User: The target is an AtuA-like ferredoxin-fold domain-containing protein from the FCB group.

Target sequence: MKIRLLDIAHGRSGDKGDAANVGIIAYDDKGYQIIKNHLTEERVKRHFEGICLGKVERFELPNLRALNFMLHNTLGGGGTISLKHDAQGKTLAAALLRMELEIEE

Starting minibinder sequence: SLLHFLNTARELVRLSDAAVSLLEKAIDDGKSADEVRKIYDDWEAEYNKIAAENGFTAEAKAKYGSNKQAKQALIMLGTTIEDAKELLAEVQ

This is the structural model for those sequences.
């Protein structure tokens, strides 16, 4: 079964020095278990290939039903500057939320 | 204590995230600048009340902010507060 990440969670993202943070916040406990089990550092790194040039670190915030990803070396080149927040609301979080996850029953 | 600090930070993240969602919806619905400002002001008042009641101070942040969980909660909180400020600025 395939689901879109945006169907079970929303996101917040911002810059932190030469890294970016992408928080993914599940709407409920079921959604949190899905993202905890399926939304890996490797998948996020692949999703941002060519944009995040460093490692991706994942942090669990279970009391918030959330994961925070630190995308290192995301501001290290001209291309990463073009991914700043803009008036259209396009963000790293919005980009990640378009990911599809495959869930097995 | 660290646990108390973490719980307060997480409560403030939840409060602030809900406020951003309300601000986004109000702007999308074409509410007036005064209506959007009211949502922001209500959030800010509640934020400050919870922070004061729980000792969520610069000193506490300095004391606990190097803990991995606390640091990540503070990062998420800061990002969420920035979003609220940016949304208010869109209608000012």
């Amino acid at each position: 079964m395939k689901i879109r990440l945006l169907d079970i969670a929303h996101g917040r993202s911002g810059d932190k020095g030469d890294a970016a943070n992408v928080g993914i916040i599940a709407y409920d406990d079921k959604g949190y278990q899905i993202i905890k089990n399926h939304l890996t550092e490797e998948r996020v790194k692949r999703h941002f290939e060519g944009i995040c040039l460093g490692k991706v670190e994942r942090f669990e915030l279970p009391n918030l039903r959330a994961l925070n990803f630190m995308l290192h070396n995301t501001l290290g080149g001209g291309g990463t500057i073009s991914l700043k927040h803009d008036a259209q609301g396009k963000t790293l979080a919005a980009a990640l939320l378009r990911m599809e996850l495959e869930i097995e029953e | 204590s660290l646990l108390h600090f973490l719980n307060t930070a997480r409560e403030l993240v939840r409060l602030s995230d809900a406020a951003v969602s309300l601000l986004e919806k109000a702007i999308d619905d074409g509410k007036s600048a005064d209506e959007v400002r009211k949502i922001y002001d209500d959030w800010e008042a509640e934020y400050n009340k919870i922070a004061a009641e729980n000792g969520f101070t610069a000193e506490a942040k300095a004391k606990y902010g190097s803990n991995k969980q606390a640091k990540q909660a503070l990062i998420m909180l800061g990002t969420t507060i920035e979003d609220a400020k940016e949304l208010l600025a869109e209608v000012q």

Model: All structures and binding outcomes here are computed predictions, not measurements.

User: Characterise the binding outcome of A73F/E82D in the binder.

Model: Predicted binding improves over the start, and this variant becomes the current lead. On binder helix 4, A73 only grazes target L61, whereas F73 rests against target L64. Position 82 has no lasting contact with either acid. Elsewhere, binder S21 gains a hydrogen bond to target R12, while binder Q69 loses its bond to the target E60 backbone and I75 leaves target K16. Since the substitutions arrive together, neither can take the credit.

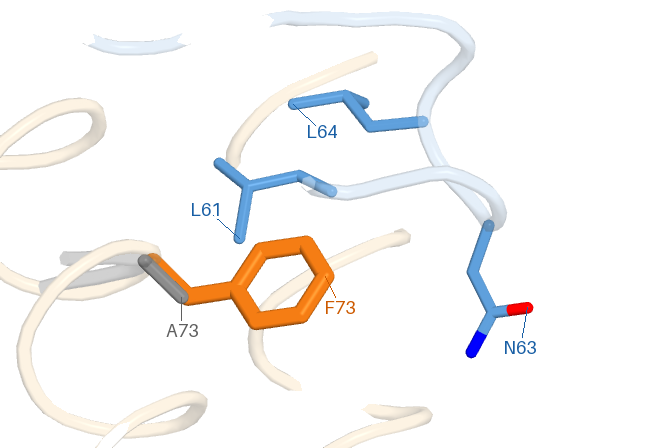
A73F beside target L61, N63 and L64, with the old side chain gray, the new one orange and target residues blue. Here and below, any dashes link polar atoms that lie close in one sampled model; only those that persist from model to model count as bonds in the text.

User: Quick check on Q72M/F73W: gain, loss, or wash?

Model: A large predicted loss, with no reliable bound structure. In the current lead, binder Q72 lies against target F59 and L61 and hydrogen-bonds to target N68. Methionine lacks the amide for that bond, and tryptophan adds bulk beside target L64. Either could be responsible.

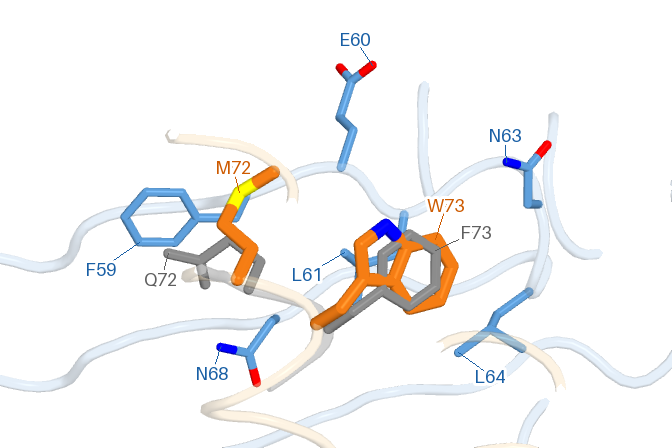
Q72M/F73W with target F59, L61, L64 and N68.

User: How does R10F/E24D compare with the current lead in affinity?

Model: It is predicted to fall short. On helix 1, binder R10 touches target N63 and L64, while F10 keeps only N63. Binder R14 also loses its contacts with that pair. Binder E24 forms a salt bridge with target R12 that D24 lacks, plausibly because aspartate is one carbon shorter. Both sites give up contacts, so the blame cannot be assigned.

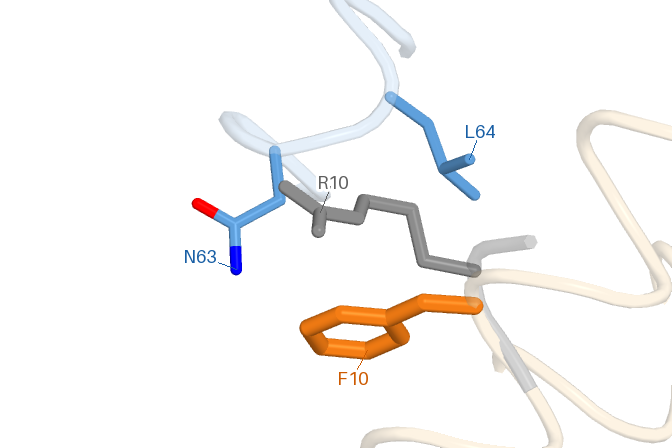
R10F next to target N63 and L64.

User: Does I75W favour or disfavour binding?

Model: It disfavours binding in the model. Binder I75, on helix 4, sits against the target strand residues N21 and M70, and tryptophan contacts target K16 instead. On helix 1, binder D17 loses its packing against target H10 and its backbone hydrogen bond with target R12, and binder S21 loses its bond to R12 too. The bulky ring may shift how the binder sits.

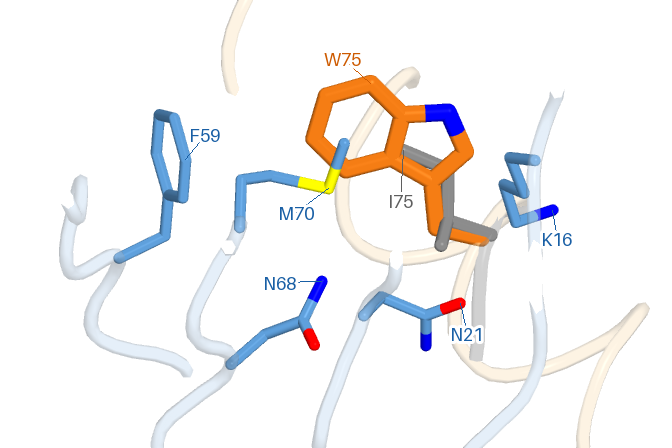
I75W among target K16, N21 and M70.

User: What is the binding outcome of T79S?

Model: Impaired binding is predicted. Binder T79, on helix 4, nestles against target R12 and S13 and hydrogen-bonds to target K16 and N21. Serine retains only the N21 bond. This suggests that threonine's methyl group both supplies packing and helps orient the hydroxyl.

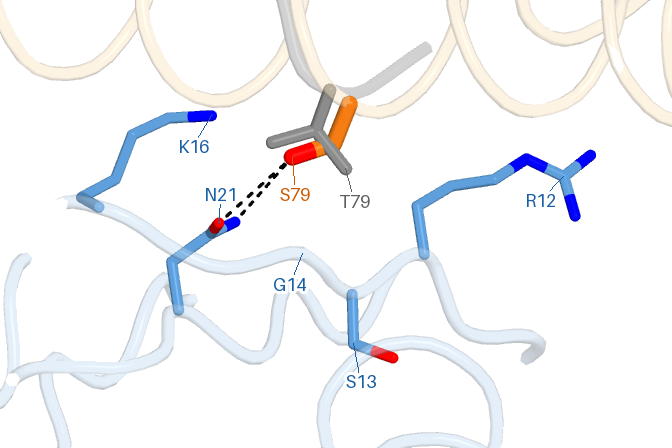
T79S with target R12, S13, K16 and N21.

User: Is E90D a gain, a loss, or a wash?

Model: A predicted wash, so the current lead stays. Neither acid at this helix 4 position keeps a contact with the target. Binder D83 and E86 pick up salt bridges to target K90, but these bring no evident benefit, perhaps because water competes well for exposed charges.

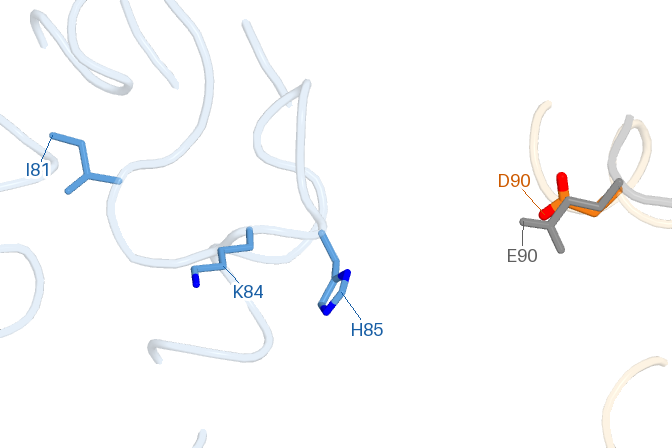
Binder E90D with target I81, K84 and H85.

User: How does D17I measure up against the current lead?

Model: It falls far short in the prediction, and no trustworthy complex emerges. Binder D17, on helix 1, touches and hydrogen-bonds to target H10, and has both a salt bridge and a backbone hydrogen bond with target R12. Isoleucine puts a branched hydrocarbon where the carboxylate meets these polar strand residues, which probably dismantles a central anchor.

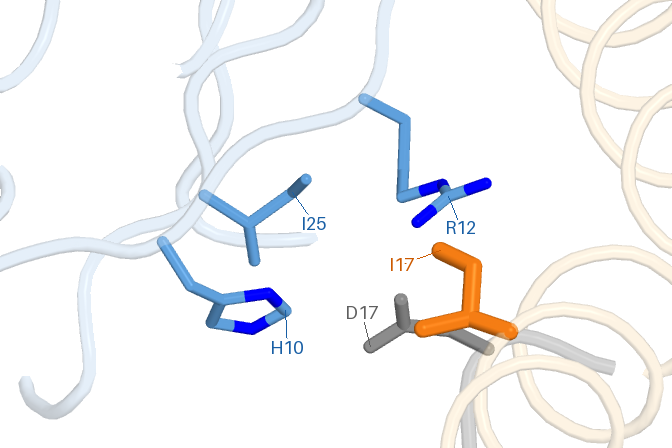
D17I facing target H10, R12 and I25.

User: Comment on whether F73A/D83L favours or disfavours binding.

Model: The pair is predicted to disfavour it. Binder position 73 trades its contact with target L64 for a faint one with L61. Further along helix 4, D83 only skims target R12 and S13, whereas L83 leans on R12. Removing an acid near that arginine could be costly, but this variant does not separate the two substitutions.

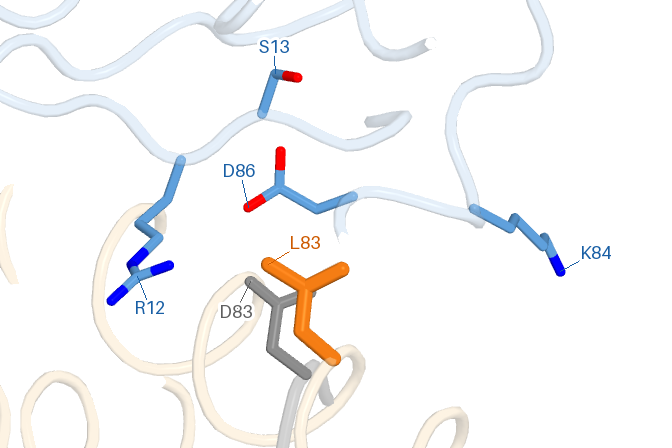
D83L near target R12, S13, K84 and D86.

User: Characterise the outcome of E24H/E90L.

Model: Modelled binding is impaired. Binder E24 gives up its salt bridge with target R12, and the mostly neutral histidine merely brushes target K90. Binder position 90 has no stable contact before or after. The missing bridge is the likelier cause, in line with R10F/E24D, although neither variant changes position 24 alone.

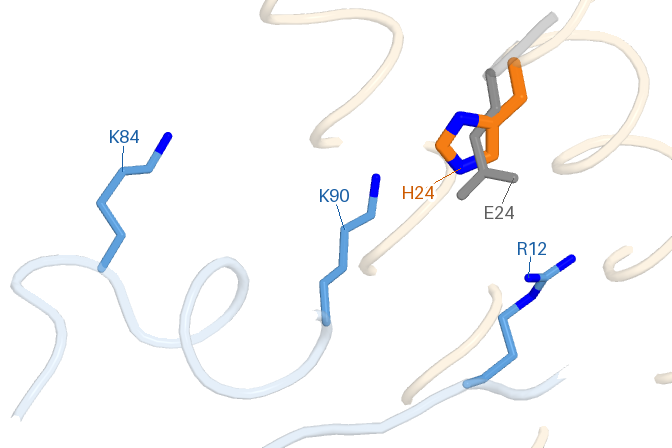
E24H with target R12, K84 and K90.

User: Q72Y/I75M: gain, loss, or wash?

Model: A large computed loss, leaving the binder's placement uncertain. Tyrosine replaces the amide that bonds to target N68 with a much larger ring. Methionine replaces the compact, branched side chain lying on target N21 and M70 with a flexible one. Either may spoil the fit of helix 4 against the target's strands.

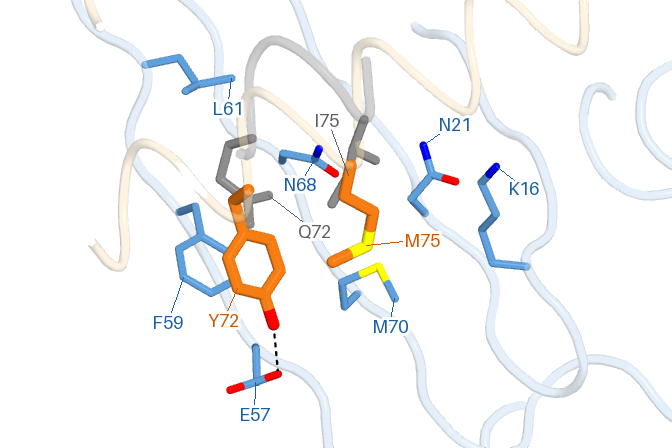
Q72Y/I75M with target N21, F59, L61, N68 and M70.

User: Where does E24Y/M76I stand relative to the current lead?

Model: Far below it in predicted affinity, with no dependable binding arrangement. Binder M76 extends from helix 4 into a largely hydrophobic patch of target I25, L61, A66 and N68. Isoleucine is shorter and branches near the backbone, so it may fill that space poorly. However, E24Y also removes the charge that pairs with target R12, so the cause is unresolved.

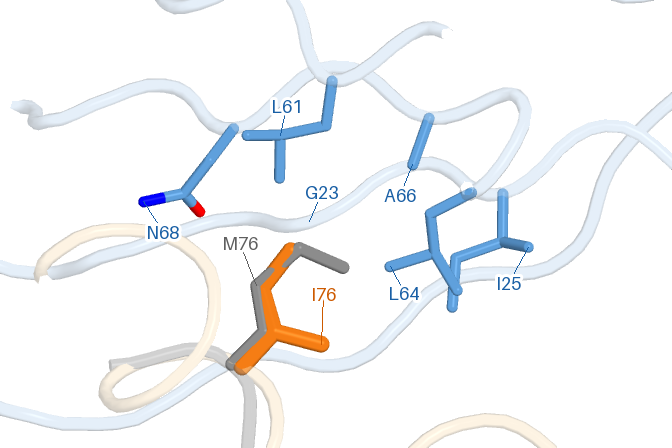
M76I among target I25, L61, A66 and N68.

User: Does T80L work for or against binding?

Model: Neither, according to the prediction, and it is not carried forward. Binder T80, on helix 4, hardly reaches target R12. Leucine does settle against that arginine, but the added contact alone makes no clear difference.

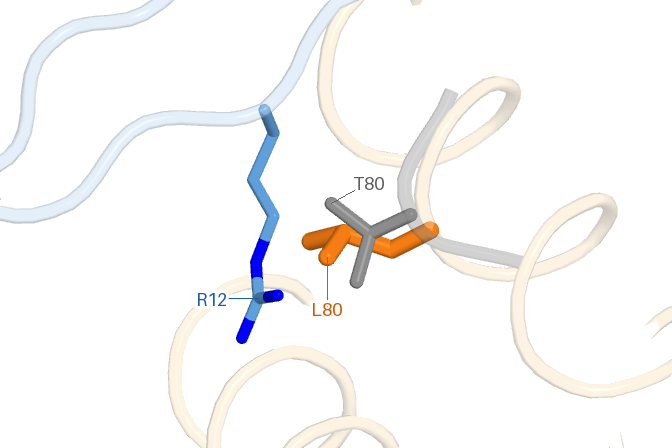
T80L beside target R12.

User: Describe the binding outcome of T80A/E86D.

Model: Predicted binding is essentially unchanged, and the current lead stands. Alanine drops the marginal contact with target R12. On the same helix, binder E86 has no steady partner, whereas binder D86 touches target K90 and forms a salt bridge with it. It also comes close to the target's own D86, so attraction and repulsion may offset each other.

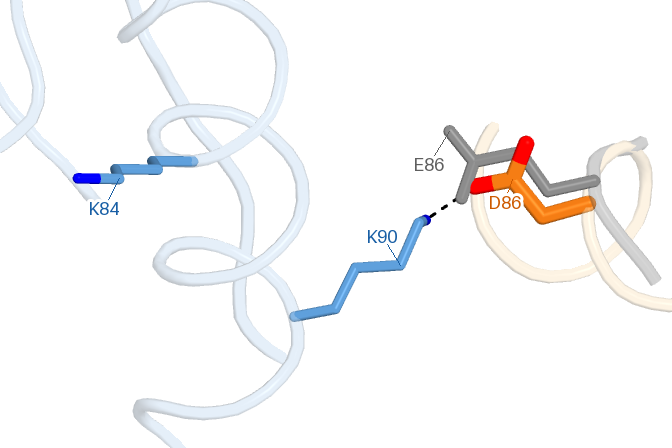
Binder E86D with target K84 and K90.

User: Quick check on V13L/Q72R: gain, loss, or wash?

Model: A heavy loss in the model, which cannot place the binder reliably. Binder V13, on helix 1, meets target L64, where leucine could crowd the fit. Arginine brings extra length and a positive charge to the site where binder Q72 engages target F59, L61 and N68. Every replacement of Q72 so far fares very poorly, though always alongside another substitution.

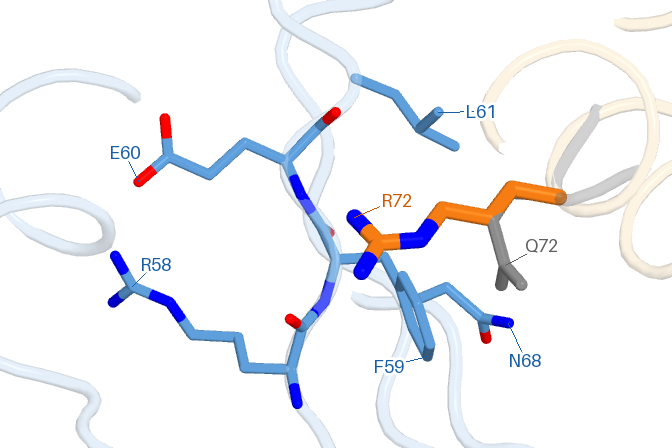
Q72R, overlaid on the earlier design's pose, with target F59, L61 and N68.

User: How does T80I/E86D compare with the current lead?

Model: It is predicted to outperform it, and becomes the current lead, with A73F/E82D retained. Binder I80 presses against target R12, which threonine scarcely reaches. Binder D86, unlike the uninvolved glutamate, lies near the like-charged target D86, this time without a salt bridge.

Since T80A/E86D is neutral, isoleucine appears to matter in this background. Its branched shape may suit the hydrocarbon stretch of the arginine. Yet leucine also contacts R12 without a benefit, so either the exact shape counts or E86D contributes in combination.

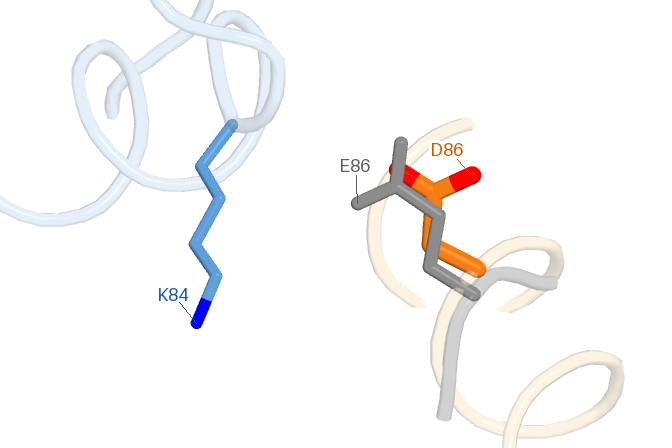
Binder E86D shown with target K84.

User: Does R14P/D17P favour or disfavour binding?

Model: It strongly disfavours predicted binding, and no credible complex results. Binder R14 hydrogen-bonds to the backbone of target N63, albeit near the like-charged target R65, and binder D17 holds target H10 and R12. The prolines remove both side chains. Lacking a backbone amide hydrogen, they probably also distort helix 1.

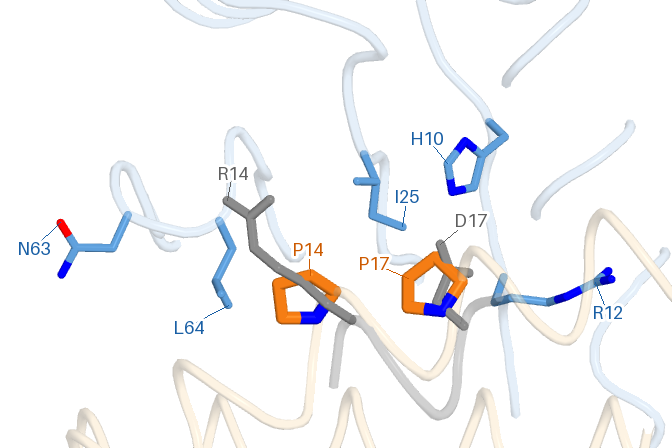
R14P/D17P with target H10, R12, N63 and L64.

User: Characterise the binding outcome of D17P/I75L.

Model: Binding is predicted to be severely impaired, with no well-defined placement on the target. Proline again removes the carboxylate that engages target H10 and R12, and leucine reshapes the side chain facing target N21 and M70. Given D17I, losing the aspartate could be enough, so little can be inferred about I75L.

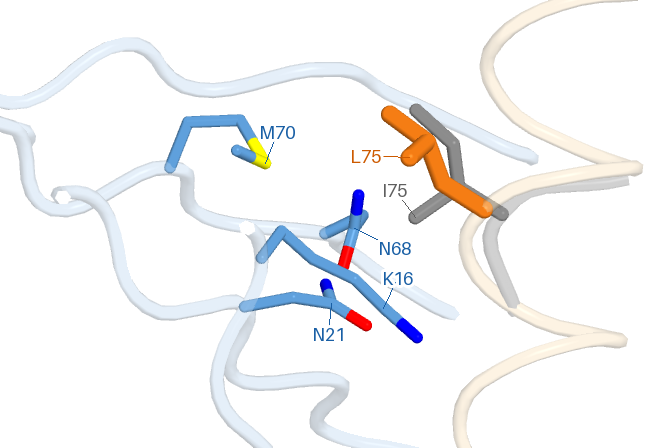
I75L among target K16, N21, N68 and M70.

User: Is F73A alone a gain, a loss, or a wash?

Model: A predicted gain, and it becomes the current lead. Returning to alanine exchanges the ring's packing on target L64 for a light touch on L61. Binder R10 gains a hydrogen bond to target N63, while binder M76 loses contact with target N68.

These contacts do not clearly explain the gain, although a small side chain may let its neighbours settle better. The result cautions against crediting phenylalanine for A73F/E82D, and points toward D83L as the liability in F73A/D83L, though the backgrounds differ.

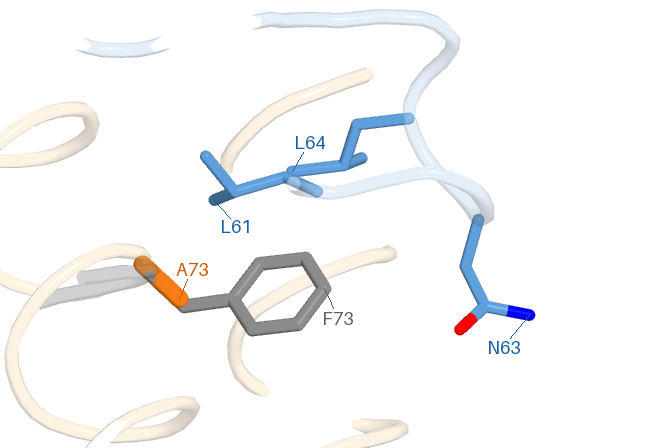
F73A beside target L61, N63 and L64.

User: How does R10F/D83A compare with the current lead in affinity?

Model: It matches it closely in the prediction and is not kept. Binder F10 preserves the packing against target N63 and L64 but loses arginine's hydrogen bond. A83 sheds the aspartate's faint contacts with target R12, S13 and K90, while binder M76 gains contacts with target L61 and N68. Tolerance of F10 here hints that E24D is the more harmful half of R10F/E24D.

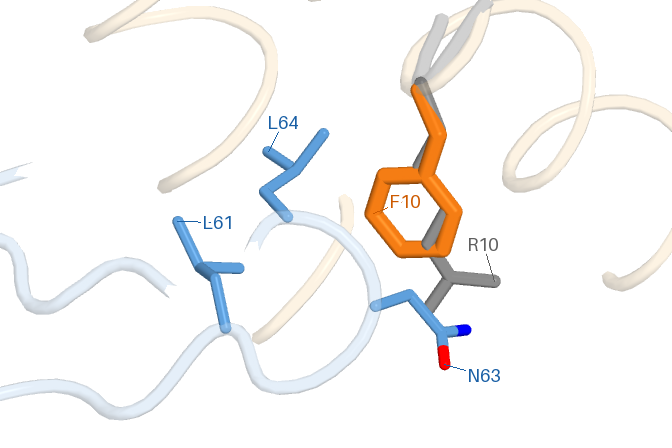
R10F with target L61, N63 and L64.

User: Which design is best overall, and what does this target want from a binder?

Model: The best carries T80I/E82D/E86D, with position 73 back at alanine. Its predicted binding is far better than that of the start, and its interface is modelled with confidence.

Final sequence: SLLHFLNTARELVRLSDAAVSLLEKAIDDGKSADEVRKIYDDWEAEYNKIAAENGFTAEAKAKYGSNKQAKQALIMLGTIIDDAKDLLAEVQ

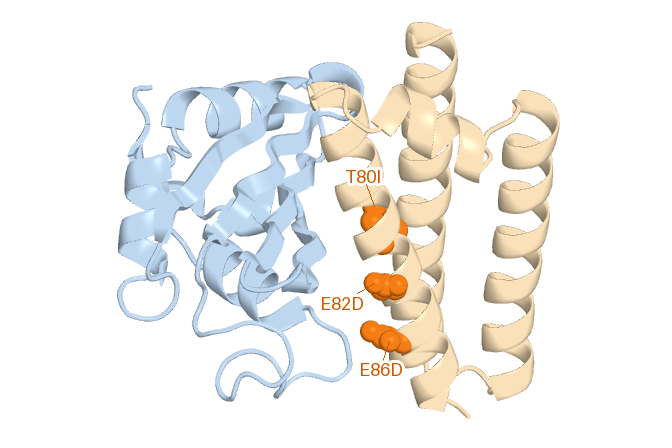
The whole final complex, with the target pale blue, the binder pale orange and side chains that differ from the start as orange spheres.

The predictions favour two binder helices gathered around target R12. On helix 1, they favour aspartate at 17, which engages target H10 and R12, and probably glutamate at 24, which bridges to target R12 and K90. Binder V20 and S21 add packing and a hydrogen bond at the same arginine. Binder R10, V13 and R14 cover target N63 and L64, with some apparent latitude at 10.

On helix 4, they favour threonine at 79 for packing and a hydrogen bond to target N21, isoleucine at 75 against that same residue, and isoleucine at 80 against target R12, at least alongside E86D. Alanine is preferred to phenylalanine at 73 in the final background. Binder Q72 offers an amide to target N68, and M76 a flexible hydrophobic chain to target I25 and A66. Both look worth keeping, though that evidence comes from paired substitutions.

The predictions argue against removing the acids at binder 17 and 24, placing prolines in helix 1, enlarging 75 to tryptophan or trimming 79 to serine. An extra contact or peripheral salt bridge does not by itself mean better predicted binding.